# Substitutions in a nanobody against a Campylobacter acetyltransferase

The target is the [ribosomal protein bS18]-alanine N-acetyltransferase of Campylobacter.

Target sequence: MLNLQQANLSDISELCELENSVFDEFNFPLSKANFRYHIQKNYLIKAVYDEQIWGYILVLIKFKVPRIYSLAVSNKARGKGVGKALIQKVCDDFVRLRLEVRADNQNAISLYEKFGFKTQKIIKNYYPDSCDALEMTKAQDAF

Starting nanobody, numbered sequentially along the chain: DVQLVESGGGLVQPGGSLRLSCAASESIFRLSVMAWYRQGPGEQRELVAVIYITGTAKYADSVKGRFTISRDNAKNMVYLLMSNLRPEDTAVYYCNRLNGTPWGQGTQVTVSS

The two are predicted to dock like this:
């Protein structure tokens, strides 16, 4: 059974292993120090299956509109709905959200659109390889 | 192990005010959307107010303008300030994380005409 839990400090090494397996240098993978900071000061949820971390989502909550900063899903968890579960959890927990996504990542764009995110603007040359970003936003509430 | 403790209920006249308090364990409170629910006699428990992690509050239409939810993250406390109370507000009031279980014992609010 997939279980969504708040990350804790004992998870840092496993989170870093996942991070480095999913992201290359052009995506600025989070360090152990970054995970320690975000576990303590931001919103970091892990997806756990069979006592293993299969994914995580990080939301920066110190902005006026909380920002989905990172979403990682293990390759072994592909097709098991981990990414959708993490996004749904975040959508349930925040009235407003924003994110930046690579303009060439149609799969991620389509997924966010299915959750009701809408493109607000294009940010030219946002990524280190000069790829543009789409800024997307969503709003909802419990009522 | 008791993880949610509601307090501050009581008997009040119509038009009166009460302030409910909820002490939550850190494991429930940390990074959680917190809510107040109520259950009137013979009724299902209903969502009354919600306070999101960032401090944004939302309310059921029946209590808008009369109730105020707030949170104190340093103390792991959630509050519900109820003003201009009506007999229809008579219920046991519960706090929890949004869509959470299990429940505390709640606190009785009785508005007597």

Nothing here is measured in a lab: structures and outcomes alike are computed predictions.

## 1. Mutant T54V

Once T54V is made, the predicted interaction with the target stays about the same. In the binder's CDR2 loop, Thr54 rests against target Phe94. Valine replaces its hydroxyl with a methyl and also meets target Ile61 and Pro66. This nonpolar patch accepts it, but the added contacts bring no clear gain. The starting design remains the current lead.

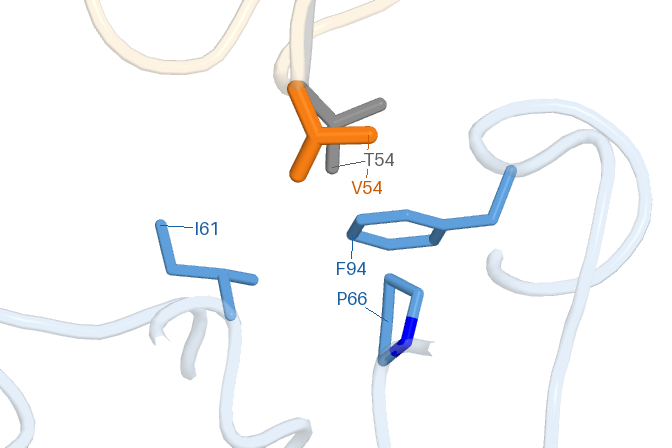
T54V, with the old side chain gray, the new one orange, and target Ile61, Pro66 and Phe94 blue. The close-ups each come from a single predicted structure, whose polar contacts are dashed; the text goes by what most predictions agree on, which may be fewer bonds.

## 2. Mutant L31V, S32T, V33R, V50A

Summary for L31V, S32T, V33R and V50A: a large predicted setback. In CDR1 of the current lead, Leu31 lies against target Gln6 and Tyr43, Val33 meets target Asp93, and Ser32 has no steady partner. In CDR2, Val50 touches target Phe143. The mutant cannot be placed reliably on the target, and no single substitution can be blamed.

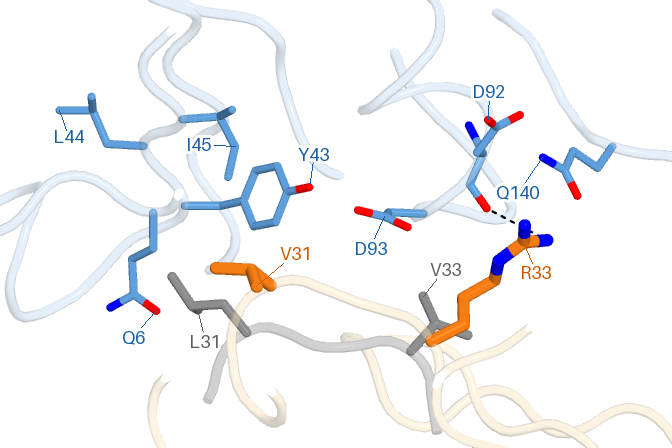
L31V and V33R, with target residues including Gln6, Tyr43 and Asp93.

## 3. Mutant Y52W

Our model estimates that Y52W greatly diminishes binding. Tyr52 in CDR2 contacts target Asp93, Phe94, Val95 and Asp141, and hydrogen-bonds to the backbone of target Ala142. Tryptophan is bulkier and lacks the hydroxyl, so it may fit poorly among these neighbours, although there is no dependable mutant pose to check.

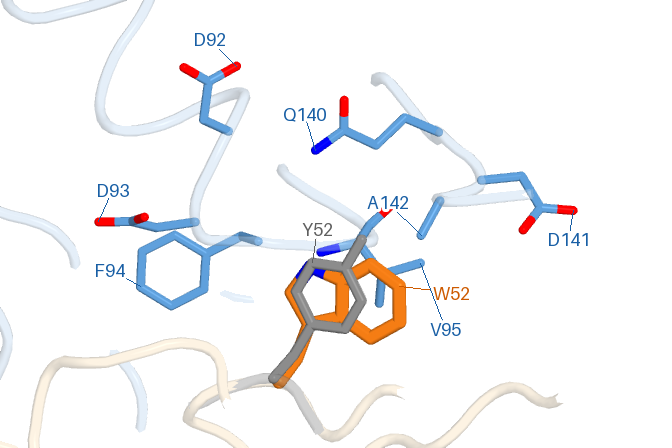
Y52W, with target residues including Asp93, Phe94, Val95 and Ala142.

## 4. Mutant L98V

Judged against the current lead, the L98V mutant's predicted hold on the target is looser. Leu98 in CDR3 touches target Ala142. The shorter valine may fail to reach it, but the mutant's placement is too uncertain to confirm this.

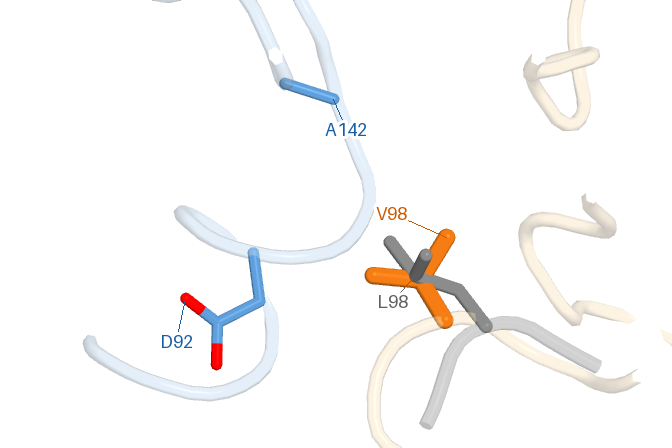
L98V, with target Asp92 and Ala142.

## 5. Mutant L98K

The binder carrying L98K is predicted to far outperform the current lead in binding the target. Lysine gives up leucine's contact with target Ala142 and finds no steady partner. Elsewhere, binder Lys58 trades its salt bridge with target Asp141 for hydrogen bonds to the backbone of target Gln140 and Ala142, while binder Tyr52 loses its bond to Ala142.

The contacts at position 98 do not explain the gain. It may reflect this rearrangement, or longer-range attraction between lysine and acidic target residues such as Asp92. L98K is carried forward.

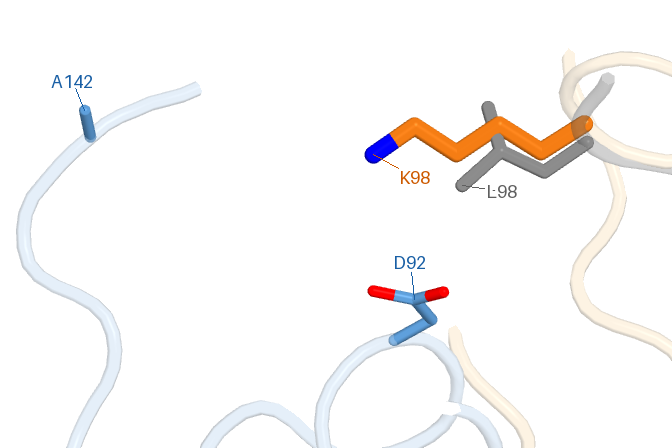
L98K, with target Asp92 and Ala142.

## 6. Mutant S32I, Y52W, T54V, K58Q

Once S32I, Y52W, T54V and K58Q are made, the predicted interaction is strengthened. Binder Ile32 only grazes target Gln6. Where Tyr52 of the current lead meets target Asp93 and Val95, tryptophan adds Phe94 and Ala142. Binder Val54 adds target Pro66 to Phe94. Binder Gln58 keeps both backbone hydrogen bonds, since an amide can donate them without a charge. Binder Val50 and Lys98 also gain contact with target Ala142.

Y52W is harmful alone in the starting design, so its effect seems to depend on the surrounding residues. No substitution can take sole credit here, and all four are carried forward.

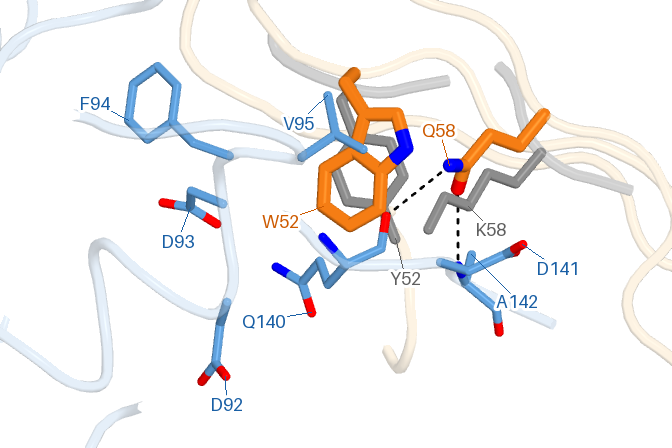
K58Q and Y52W, with target residues including Phe94, Val95, Gln140 and Ala142.

## 7. Mutant R30K, Y59H

Summary for R30K and Y59H: a large setback in predicted binding. Arg30 in CDR1 hydrogen-bonds to the backbone of target Ile39, Gln40 and Asn42, whereas lysine makes no lasting contact. Binder position 59 skims target Phe143 either way. Binder Leu31 also loses target Tyr43, and binder Val50 loses target Phe143.

R30K is the likelier cause, though it is not tested alone. Arginine's broad guanidinium group can span several carbonyls in a way that lysine's single amine rarely matches.

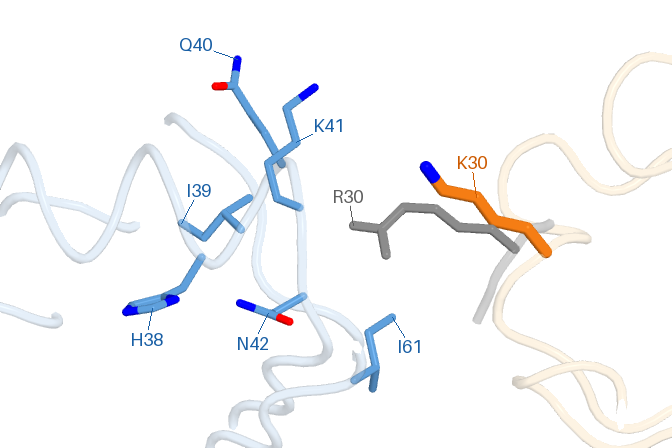
R30K, with target residues including Ile39, Gln40 and Asn42.

## 8. Mutant K98N

Our model estimates that K98N diminishes binding. Binder Lys98 now rests on target Ala142, while asparagine only brushes target Asp92, and binder Val50 loses target Phe143. Leucine, valine and asparagine are all uncharged, so lysine's advantage may lie in its charge combined with its reach.

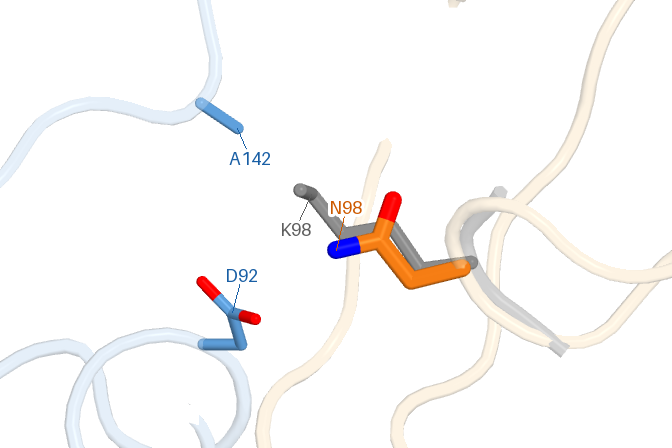
K98N, with target Asp92 and Ala142.

## 9. Mutant W52Y, V54R

Judged against the current lead, the mutant with W52Y and V54R has a far looser predicted hold. Binder Tyr52 keeps target Asp93, Phe94 and Val95 but loses Ala142, as does binder Lys98. Binder Arg54 leaves target Phe94, touches Ile61 and Pro66, and hydrogen-bonds to the backbone of target Ile61 and Phe63. The new bonds apparently fail to offset the lost packing.

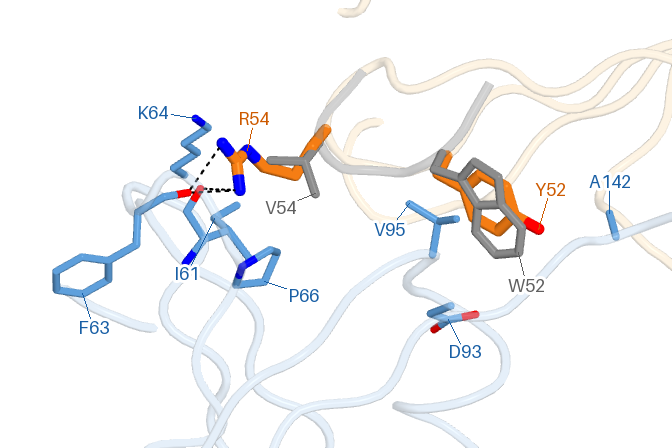
W52Y and V54R, with target residues including Ile61, Phe63, Val95 and Ala142.

## 10. Mutant I53Q

With I53Q, the binder is predicted to fall far short of the current lead. Ile53 in CDR2 sits against target Tyr43, Asp93 and Phe94, and the mutant has no trustworthy pose. A branched hydrocarbon probably suits these two aromatic rings better than a polar amide, which is costly to remove from water.

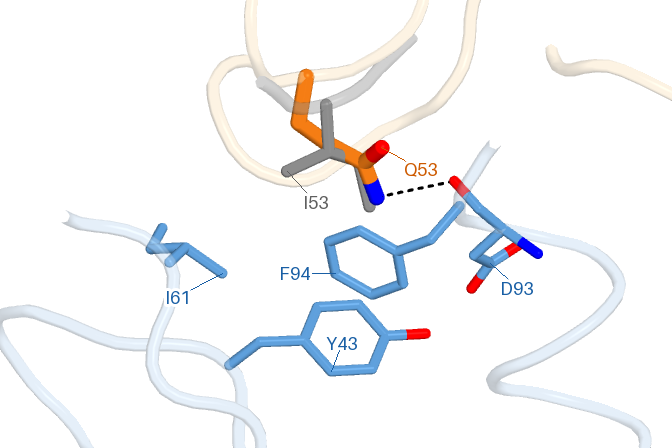
I53Q, with target Tyr43, Ile61, Asp93 and Phe94.

## 11. Mutant L31Y, V33I, I53R, T56S

Once L31Y, V33I, I53R and T56S are made, the predicted interaction is severely undermined. All four original residues touch the target: Leu31 at target Gln6 and Tyr43, Val33 at target Asp93, Ile53 at the aromatic pair, and Thr56 at target Val95. No reliable pose emerges. Harm from a charge at position 53 would agree with I53Q, but the other substitutions may contribute.

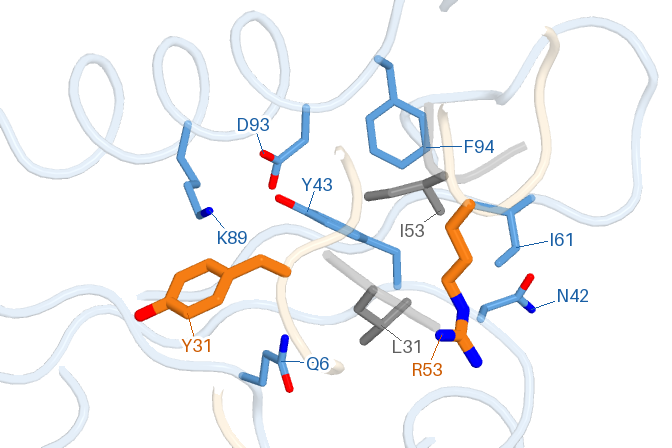
I53R and L31Y laid onto the earlier design's pose, with target residues including Gln6, Tyr43 and Phe94.

## 12. Mutant V54R

Summary for V54R: a predicted setback. Arginine again bonds to the backbone of target Ile61 and Phe63, but gives up valine's contacts with target Pro66 and Phe94. Binder Trp52 gains a contact with target Gln140. Since threonine and valine perform alike, compactness may be what this site favors.

The loss is smaller than in mutant 9, which differs only by W52Y. This suggests that tryptophan is the better residue 52 in this background.

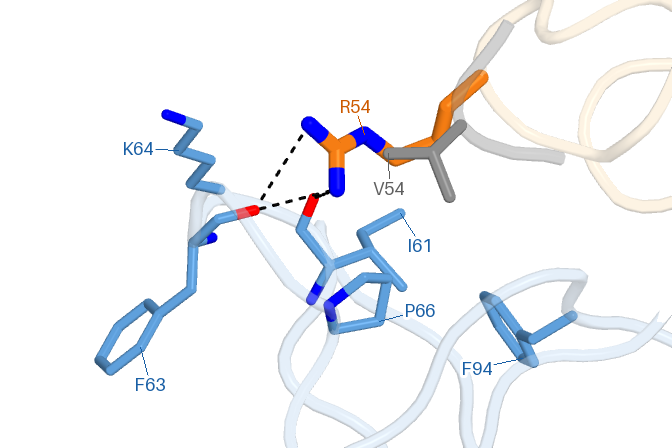
V54R, with target residues including Ile61, Phe63, Pro66 and Phe94.

## 13. Mutant V33Y

Our model estimates that V33Y sharply diminishes binding. Binder Val33 lies against target Asp93, and with tyrosine the complex cannot be modelled confidently. There may be too little room for a ring. Mutants 2 and 11 also enlarge this residue and fare badly, although alongside other substitutions.

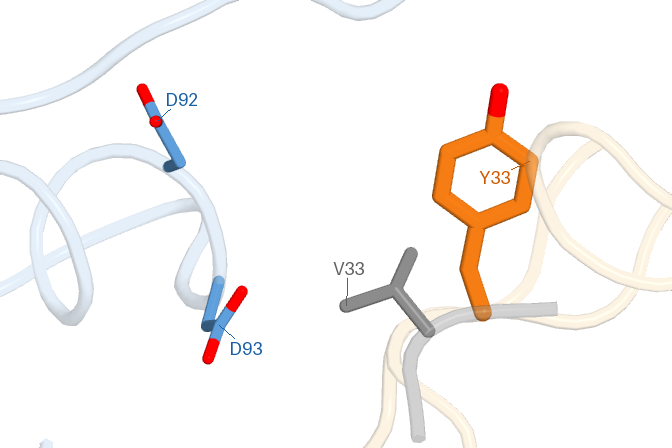
V33Y, with target Asp92 and Asp93.

## 14. Mutant I32Y, V50A

Judged against the current lead, the mutant with I32Y and V50A has a much looser computed hold. Binder Ile32 has only marginal contact with target Gln6, whereas binder Val50 lies against target Ala142 and Phe143. Alanine may leave a gap there, or tyrosine may disturb CDR1. The mutant's pose is uncertain, and the two effects cannot be separated.

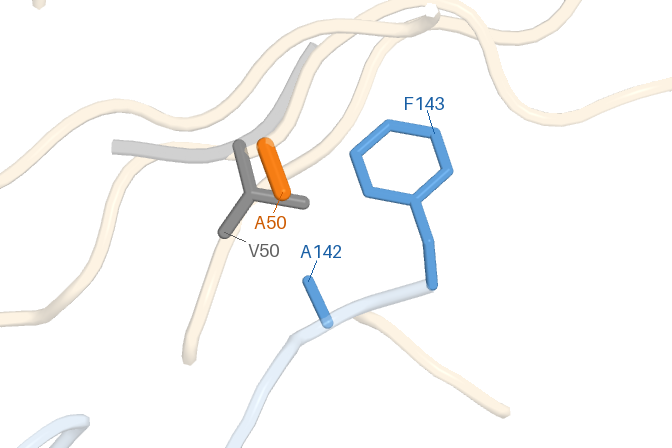
V50A, with target Ala142 and Phe143.

## 15. Mutant L31N, Q58W

The binder carrying L31N and Q58W is expected to bind far less well than the current lead. Binder Asn31 keeps contact with target Tyr43 and hydrogen-bonds to target Gln6 and the Asn42 backbone. Binder Trp58 retains only target Phe143, losing glutamine's bonds to the backbone of target Gln140 and Ala142. Binder Val50 and Trp52 lose target Ala142, and binder Ala60 loses target Phe143. The losses cluster at the target's C-terminal tail, which points to Q58W without isolating it.

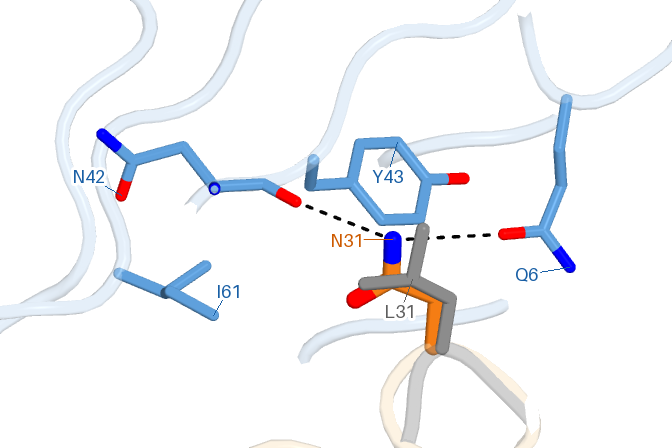
L31N, with target Gln6, Asn42, Tyr43 and Ile61.

## 16. Mutant Y59R

Once Y59R is made, the predicted interaction is roughly preserved. Either side chain at this CDR2 position hardly reaches target Phe143, which may explain the tolerance. Binder Lys98 loses target Ala142 at no evident cost, suggesting again that its value lies elsewhere. The current lead is kept.

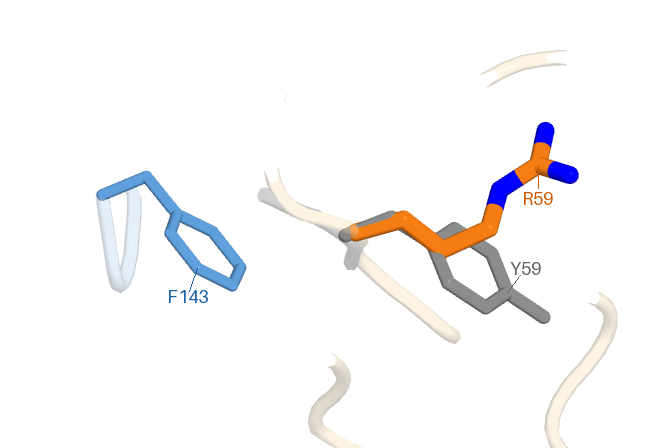
Y59R, with target Phe143.

## 17. Mutant I28D, A57P

Summary for I28D and A57P: a predicted improvement. In CDR1, Asp28 touches target Gln6 just as isoleucine does. In CDR2, neither Ala57 nor Pro57 makes steady target contact. Binder Thr56 loses target Val95, and binder Gln58 loses target Asp141, so the contacts do not explain the gain. Proline might stiffen the loop, or aspartate might better suit a polar edge. Both substitutions are carried forward.

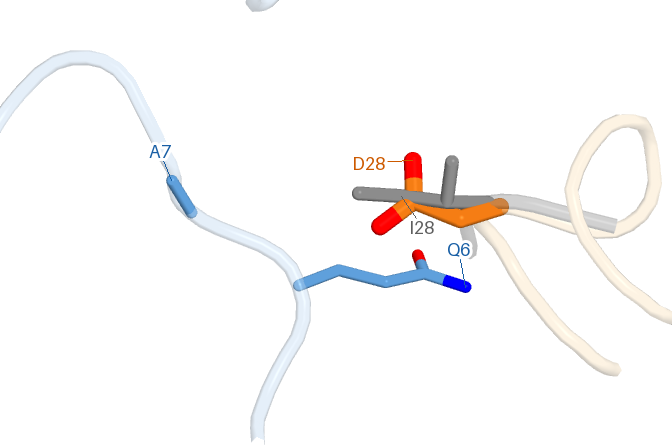
I28D, with target Gln6 and Ala7.

## The final design

Mutant 17 is the best design overall. It carries I28D, S32I, Y52W, T54V, A57P, K58Q and L98K, has a confidently modelled interface, and is predicted to bind far better than the starting nanobody.

Final sequence: DVQLVESGGGLVQPGGSLRLSCAASESDFRLIVMAWYRQGPGEQRELVAVIWIVGTPQYADSVKGRFTISRDNAKNMVYLLMSNLRPEDTAVYYCNRKNGTPWGQGTQVTVSS

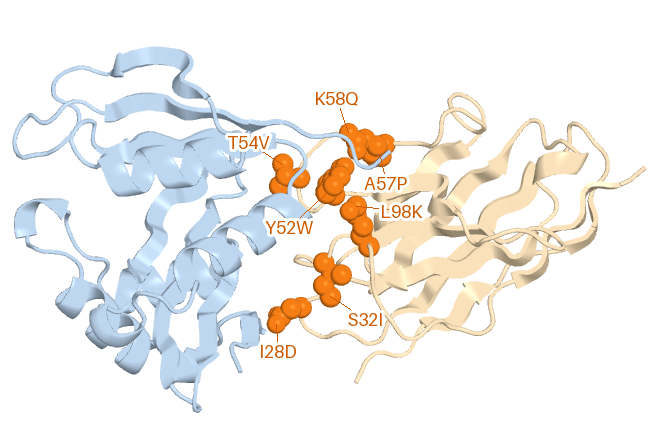
The final complex, with the target pale blue, the binder pale orange, and side chains that differ from the start as orange spheres.

## What this target wants from a binder

The predictions favor a nonpolar centre. Binder Leu31 and Ile53 cover target Tyr43, while binder Ile53 and Trp52 share the target stretch from Asp93 to Val95. Tryptophan is favored only in the company of the other retained substitutions. Compact side chains suit binder positions 33 and 54, and binder Val50 joins framework Leu47 and Ala60 around target Phe143.

On either side, they favor hydrogen bonds to the target's backbone: arginine at binder position 30 for target Ile39, Gln40 and Asn42, and glutamine or lysine at position 58 for the tail. They also favor binder Lys98 and the pair Asp28 and Pro57, for reasons the contacts leave open.

The predictions argue against glutamine at binder position 53, bulky residues at 33 or 54, and the uncharged residues tried at 98. Less directly, combined substitutions warn against replacing binder Arg30, shrinking Val50 or placing a large ring at 58. On this target, extra hydrogen bonds bring no predicted gain in the mutants that give up established packing to make them.